The target is UPF0538 protein C2orf76 homolog isoform X1, from Elasmobranchii.

Target sequence: MSSEKITVTVRLVRSFEHRNFKPVVYHDVNVNQSVKEFLSFLQNDVSSKPGLPPPFRKHTYDTLKIIHQAHGAKTNDLVVSLDNDDQLILKETSTLKEAGVAHETEMAYFKKEDYETYKTNPVVIW

Starting minibinder sequence: SEEEQYRLDYYYRDMFNWYYKEFEENGGKWAKDSQEYKDFLAEYNEMKGYADRLPEVYEEFKRLYELNQ

Modelled complex:
């Protein structure tokens, strides 16, 4: 059986320090599409998605980063790891498969400007 | 847990701030048949289920609802 169609979870991030995000599950994602194609799909889908509150529908997202699955530890629980950007941030010219996306992969979807700001002073509020 | 309570509280405060900003940008009024008001009402109805856990945020939503009456 071909596994070219996968299920992924996309964590829509409005805030890193407050861990304010909502997960959305996408089925039947073609792993051989480009990251650029997937980003375009997400932009269109999220902006009009029924059941998603307006703040999440209207927030600007431009960057995907793979989240390693980890048991939640209260300390050091981040929306996404701040390490390994070169390997885990999806490059537009890659396919999802080449970027390391597989069945049940979880990714954070966020505004890069917010992420870079957070990285300079990564305080978690609470 | 206290962390879960904080994240829930922040989530709804963030929602409230968004709706309040939209309300102000719309001249301090939503038409009652507008999509913007319908979205707010859906969130306010959901928020009512949290009134015991998030009483301060609930009162902010309620006040905004009352301002548009």
């Amino acid at each position: 059986m071909s596994s070219e169609k996968i299920t992924v979870t996309v964590r829509l991030v409005r805030s890193f320090e407050h861990r304010n995000f909502k997960p959305v599950v996408y089925h039947d994602v073609n792993v051989n599409q480009s990251v650029k194609e997937f980003l375009s799909f997400l932009q269109n889908d999220v902006s009009s998605k029924p059941g998603l509150p307006p703040p999440f529908r209207k927030h600007t997202y431009d960057t995907l980063k793979i989240i390693h699955q980890a048991h939640g530890a209260k300390t050091n629980d981040l929306v996404v790891s701040l390490d390994n950007d070169d390997q885990l941030i999806l490059k537009e010219t890659s396919t999802l498969k080449e970027a390391g996306v597989a069945h049940e992969t979880e990714m954070a979807y966020f505004k890069k400007e917010d992420y870079e700001t957070y990285k300079t002073n990564p305080v978690v509020i609470w | 847990s206290e962390e879960e309570q904080y994240r829930l509280d922040y989530y709804y405060r963030d929602m409230f701030n968004w709706y309040y900003k939209e309300f102000e940008e719309n001249g301090g009024k939503w038409a009652k048949d507008s999509q913007e008001y319908k979205d707010f009402l859906a969130e306010y109805n959901e928020m009512k289920g949290y009134a015991d856990r998030l009483p301060e945020v609930y009162e902010e939503f309620k006040r905004l609802y009352e301002l548009n009456q």

All structures and effects on binding here are computed predictions, untested by experiment.

The first mutant makes the binder changes S1N, N17D and E43I. S1 and N17 have no steady contact with the target, while E43, on helix 2, grazes target P53. This sequence is predicted to bind more tightly and becomes the current lead. None of the new residues makes steady contact, and binder Y11 even loses its hydrogen bond to target K22, so the contacts do not explain the gain.

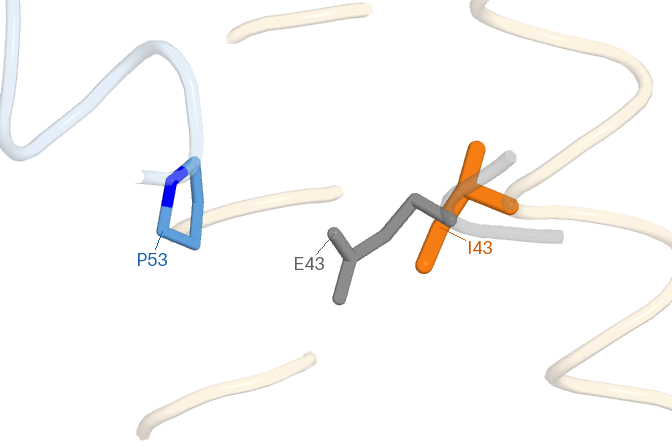
E43I beside target P53, with the old side chain gray, the new one orange and the target blue. In every panel, a dashed line is a polar contact in that particular model; only those that persist from model to model count as bonds in the text.

Next come E2D, E3D, Y10V and D14A, all on helix 1. E2 and E3 rest against target W126, E3 forms a salt bridge with target R19, Y10 lies against target H18 and N20, and D14 bonds to target R14 and N20. According to the prediction, the binder becomes far worse at holding the target. It has no reliable bound position, perhaps because the shorter side chains cannot reach their partners.

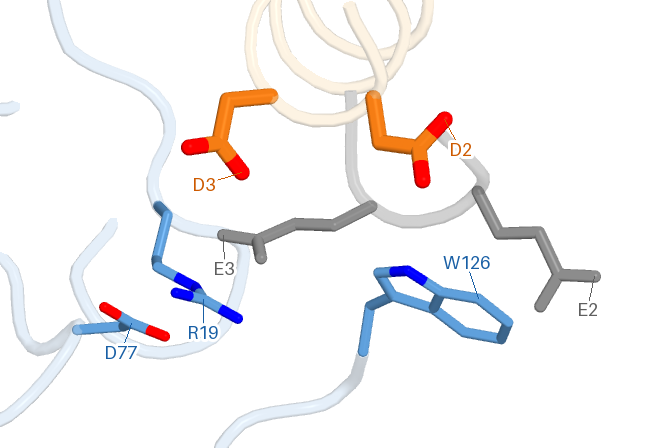
E3D and E2D overlaid on the earlier pose, near target R19, D77 and W126.

Q5D changes a helix 1 residue with no steady target contact. Modeled binding is impaired. D5 finds no partner either, but binder Y6 lets go of target H18 and binder R7 of target F21. Aspartate is a poor helix former and may unsettle these neighbors.

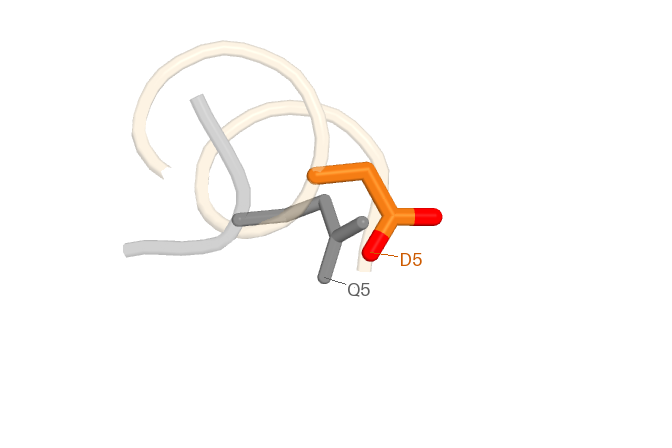
Q5D, with no target residue close enough to draw.

Y20M replaces a helix 1 tyrosine that does not engage the target. The predicted complex is about equally stable, and the lead stays. Methionine makes no steady contact either, which probably explains the indifference.

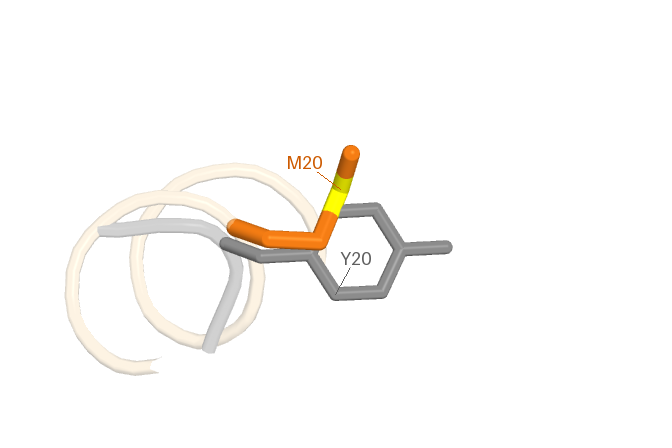
Y20M, with no target residue nearby.

D9E and E25K on helix 1 join E36D on helix 2, all at positions without steady target contact. The takeaway is that predicted binding holds roughly steady, and the changes are not kept. The new residues also stay off the target, which may be why even a charge reversal is tolerated.

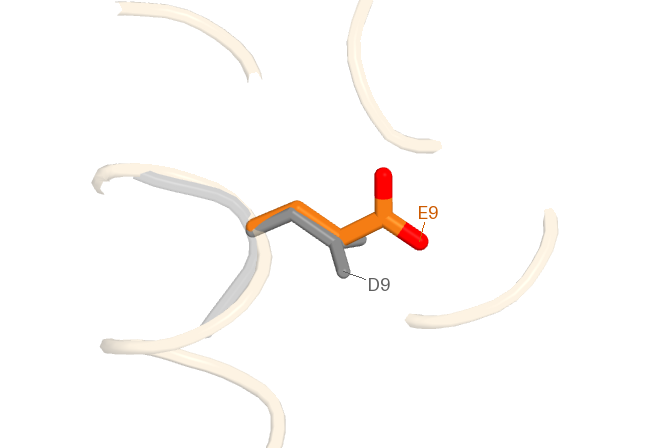
D9E, with no target residue in drawing range.

Y19F removes the hydroxyl from a helix 1 ring that only brushes target P54. The sequence containing it is expected to bind more tightly and becomes the current lead. F19 now sits against target P54, binder D39 and I43 settle onto target P54 and P53 respectively, and binder Y6 loses its packing with target H18. The less polar ring likely fits better against the nonpolar proline.

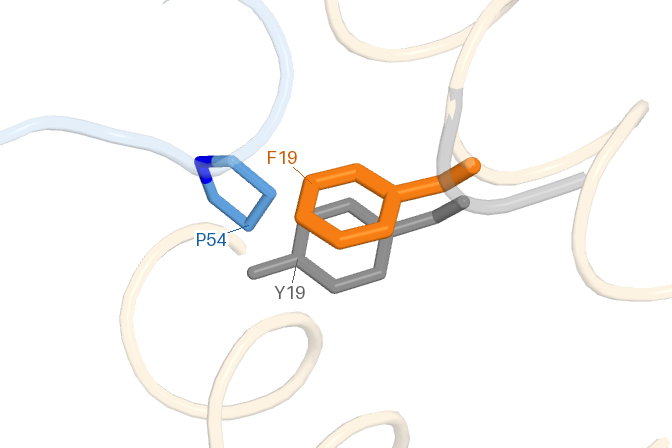
Y19F beside target P54.

K21E reverses a charge on helix 1, at a position with no steady target partner. The prediction makes the binder little better or worse at holding the target, so the lead stands. Binder Y6 regains its packing with target H18, but E21 stays outside the interface, where its charge seems to matter little.

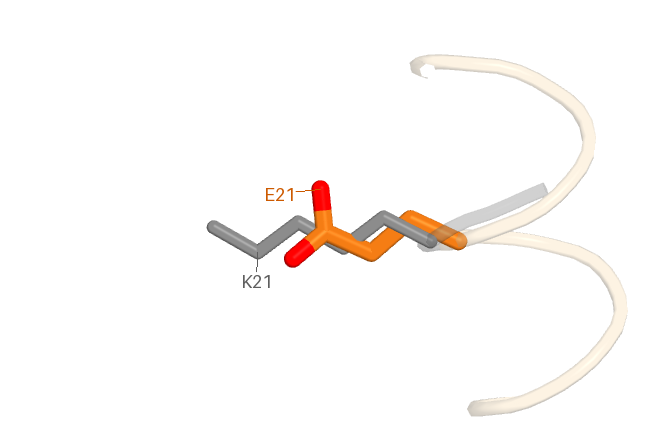
K21E, with no target residue near enough to show.

Y10W, Y11Q and F19Y alter aromatic residues along helix 1. Y10 touches target H18 and N20, Y11 target K22 and F56, and F19 target P54. Computed binding is severely impaired. W10 and Y19 keep the same partners, while Q11 trades its packing for hydrogen bonds to target N20 and the F21 backbone, and binder E2 releases target W126. Losing the ring at 11 and restoring the hydroxyl at 19 may both contribute.

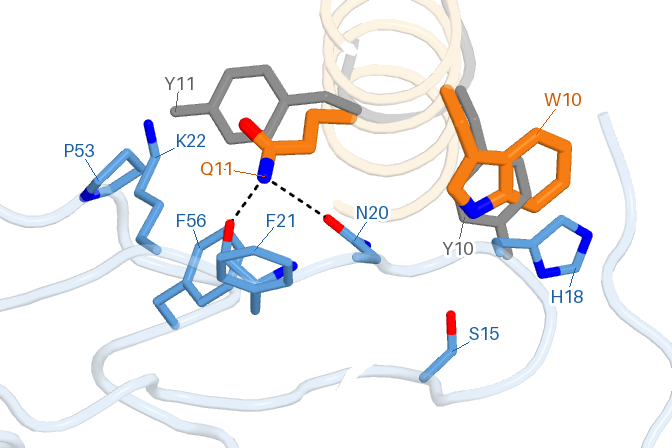
Y11Q and Y10W among target residues including H18, N20, F21, K22 and F56.

Another mutant combines E3Q, R7N, Y11I and D39L. E3 and R7 both engage target R19, Y11 covers target K22 and F56, and D39, on helix 2, touches target P54 and pairs with target R57. Following these changes, the modeled complex is far less stable. No dependable pose emerges, plausibly because salt bridges and aromatic packing are removed together.

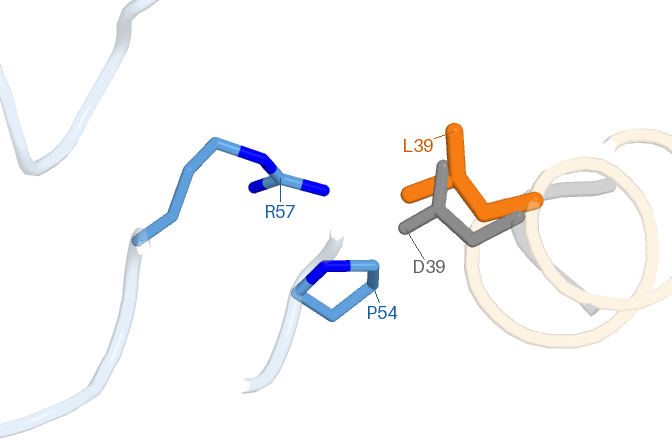
D39L overlaid on the earlier pose, beside target P54 and R57.

E3F, F19E and I43A replace the residues that meet target R19 and W126, target P54, and target P53, respectively. The upshot is that predicted binding deteriorates sharply. F3 lies against target R19, D77 and W126 without a salt bridge, E19 only skims target P54, and A43 loses contact. A charge and a very small side chain probably make a poor cover for the prolines.

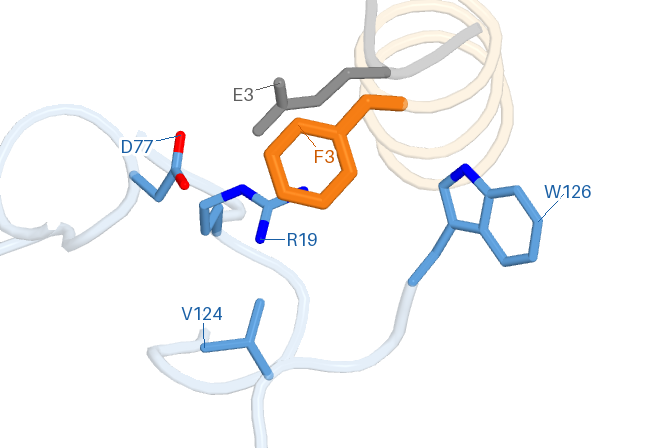
E3F with target R19, D77, V124 and W126.

Y10F takes the hydroxyl off the ring facing target H18 and N20. This sequence is predicted to bind about as tightly, and the lead keeps Y10. F10 has the same partners, suggesting that the ring does the work here.

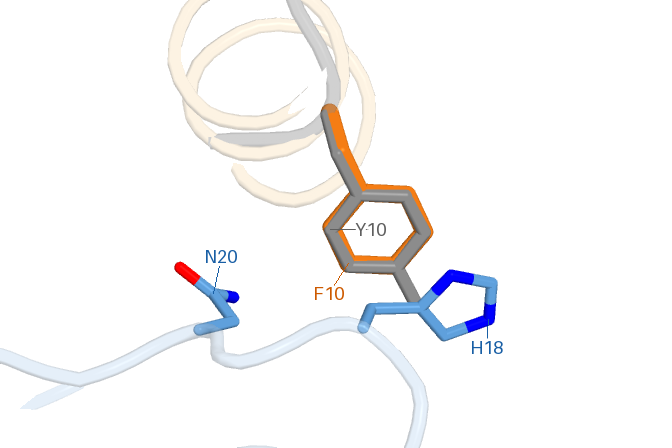
Y10F beside target H18 and N20.

D14E, W18Y and I43R come together. D14 bonds to target R14 and N20, W18 on helix 1 spans target P54, P55 and K58, and I43 touches target P53. By the prediction, the binder holds the target far less well. All the replacements keep their partners, and Y18 hydrogen-bonds to target K58, so local contacts hardly explain the drop. Binder E2 and R7 lose hydrogen bonds to target W126 and R19, which may mean the helix has shifted.

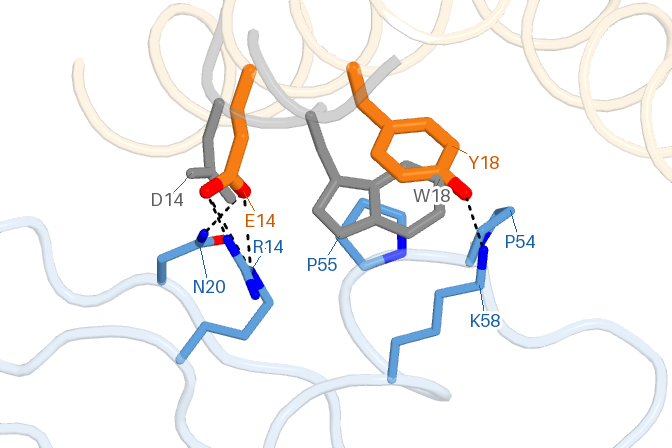
W18Y and D14E with target R14, N20, P54, P55 and K58.

E3W, D14H and I43F put rings in place of the acids paired with target R19 and R14 and the isoleucine on target P53. Predicted binding is greatly impaired. The binder cannot be placed with confidence, and a likely reason is that neither target arginine keeps its acidic partner.

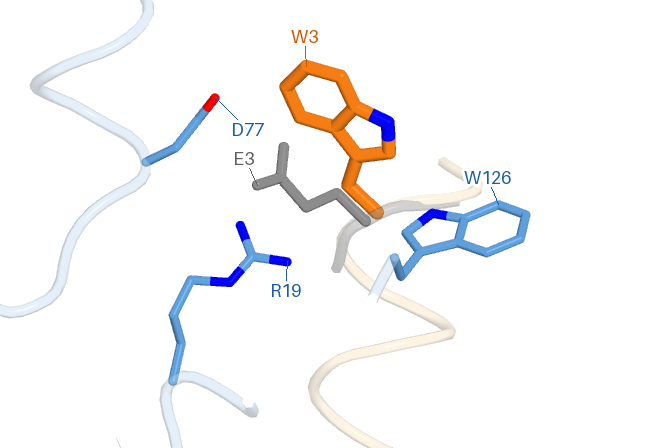
E3W overlaid on the earlier pose, near target R19, D77 and W126.

E3F, Y6W, R7F and W18N run along helix 1. E3 and R7 meet target R19, Y6 hydrogen-bonds to target H18 and leans on target I125 and W126, and W18 covers target P54, P55 and K58. The resulting complex is computed to be much less stable. With no trustworthy pose the cause is uncertain, though losing tryptophan's broad face at 18 is a reasonable suspect.

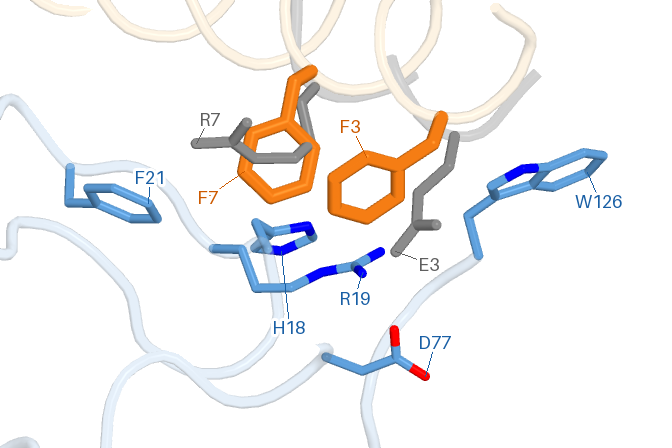
R7F and E3F overlaid on the earlier pose, near target H18, R19, F21, D77 and W126.

Now consider E2K, E3Q, R7F and M15I. E2 holds target W126, E3 pairs with target R19 but sits near the like-charged target D77, R7 lies against target R19 and F21, and M15 touches target P53 and P55. The takeaway is that predicted binding improves, making this the current lead. F7 nestles against target H18, R19, V124 and W126. Q3 keeps target W126, K2 only grazes it, and I15 retains the prolines. Removing like-charge neighbors and adding aromatic packing may outweigh the lost salt bridge. No change is isolated, however, and E3Q and R7F each appear earlier in mutants that fare badly.

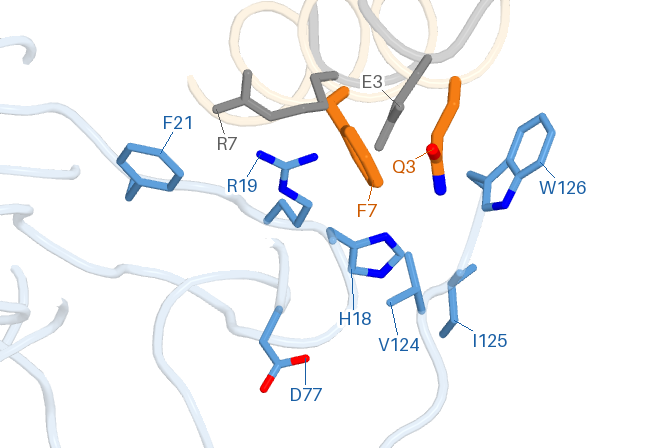
R7F and E3Q among target residues including H18, R19, D77, V124 and W126.

F7Y, Y10W, I15S and D39S follow. F7 and Y10 both touch target H18, I15 covers target P53 and P55, and D39 meets target P54 and R57. This sequence is expected to bind far more loosely. No convincing bound arrangement appears. The serines may give up packing and a salt bridge, while the larger rings may crowd their site.

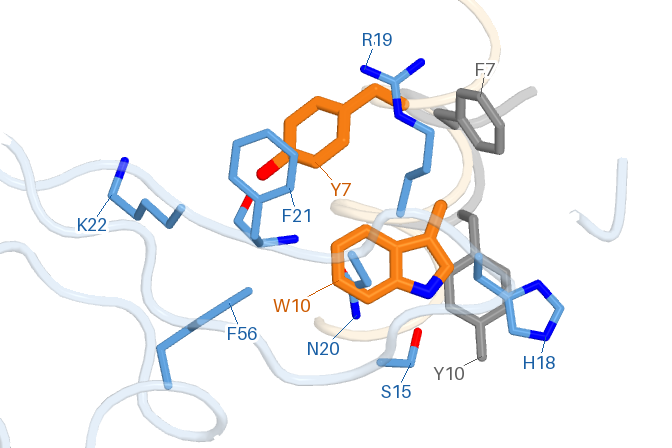
F7Y and Y10W overlaid on the earlier pose, near target residues including H18, R19 and N20.

W18A cuts the side chain covering target P54, P55 and K58 down to a methyl group. According to the prediction, it makes the binder far worse at holding the target. This change alone leaves no reliable pose, suggesting that the large indole ring anchors the binder on the prolines and the lysine.

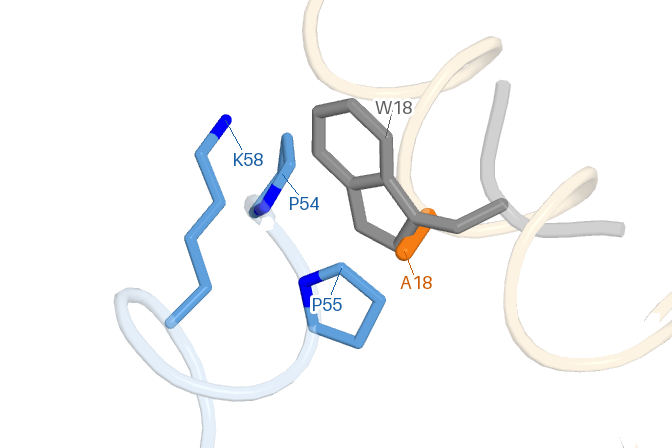
W18A with target P54, P55 and K58.

Q3L, F19W and D39E alter the residues touching target W126, target P54, and target P54 and R57, respectively. Modeled binding is impaired. L3 and W19 keep their partners, and E39 still pairs with target R57, but it leaves target P54 and binder I43 leaves target P53. The larger side chains may nudge helix 2 away from the prolines.

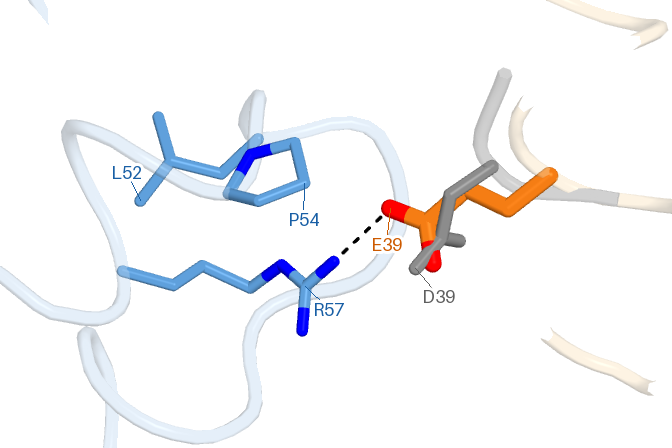
D39E beside target L52, P54 and R57.

The best design overall carries S1N, E2K, E3Q, R7F, M15I, N17D, Y19F and E43I. It is predicted to bind far better than the starting design, through a confidently modeled interface.

Its sequence is: NKQEQYFLDYYYRDIFDWFYKEFEENGGKWAKDSQEYKDFLAIYNEMKGYADRLPEVYEEFKRLYELNQ

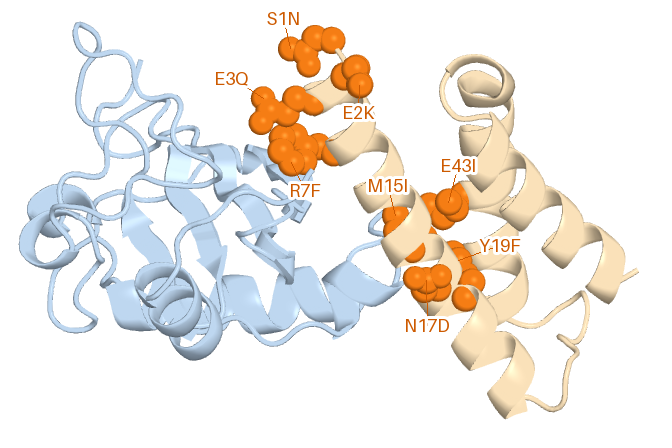
The whole final complex, with the target pale blue, the binder pale orange and side chains that differ from the start as orange spheres.

The predictions favor a binder that covers two areas of this target with mostly aromatic and nonpolar side chains. On target prolines P53 to P55, the clearest requirements are tryptophan at binder position 18 and phenylalanine in preference to tyrosine at 19, each supported by a single change. Binder I15 and I43 complete that cover, and binder Y11 lies against target K22 and F56. Around target H18 to N20 and V124 to W126, the favored design uses rings at binder positions 6, 7 and 10, with tyrosine or phenylalanine serving about equally at 10, and a neutral glutamine at 3. Binder aspartates 14 and 39 pair with target R14 and R57, although their value is tested only in combinations.

The predictions argue against shrinking binder W18 or placing aspartate at position 5. Less directly, they disfavor polar replacements at 15 and 19, losing the ring at 11, and replacing D14 or D39, even with glutamate. Changes tried at binder positions 9, 20, 21, 25 and 36 make little predicted difference.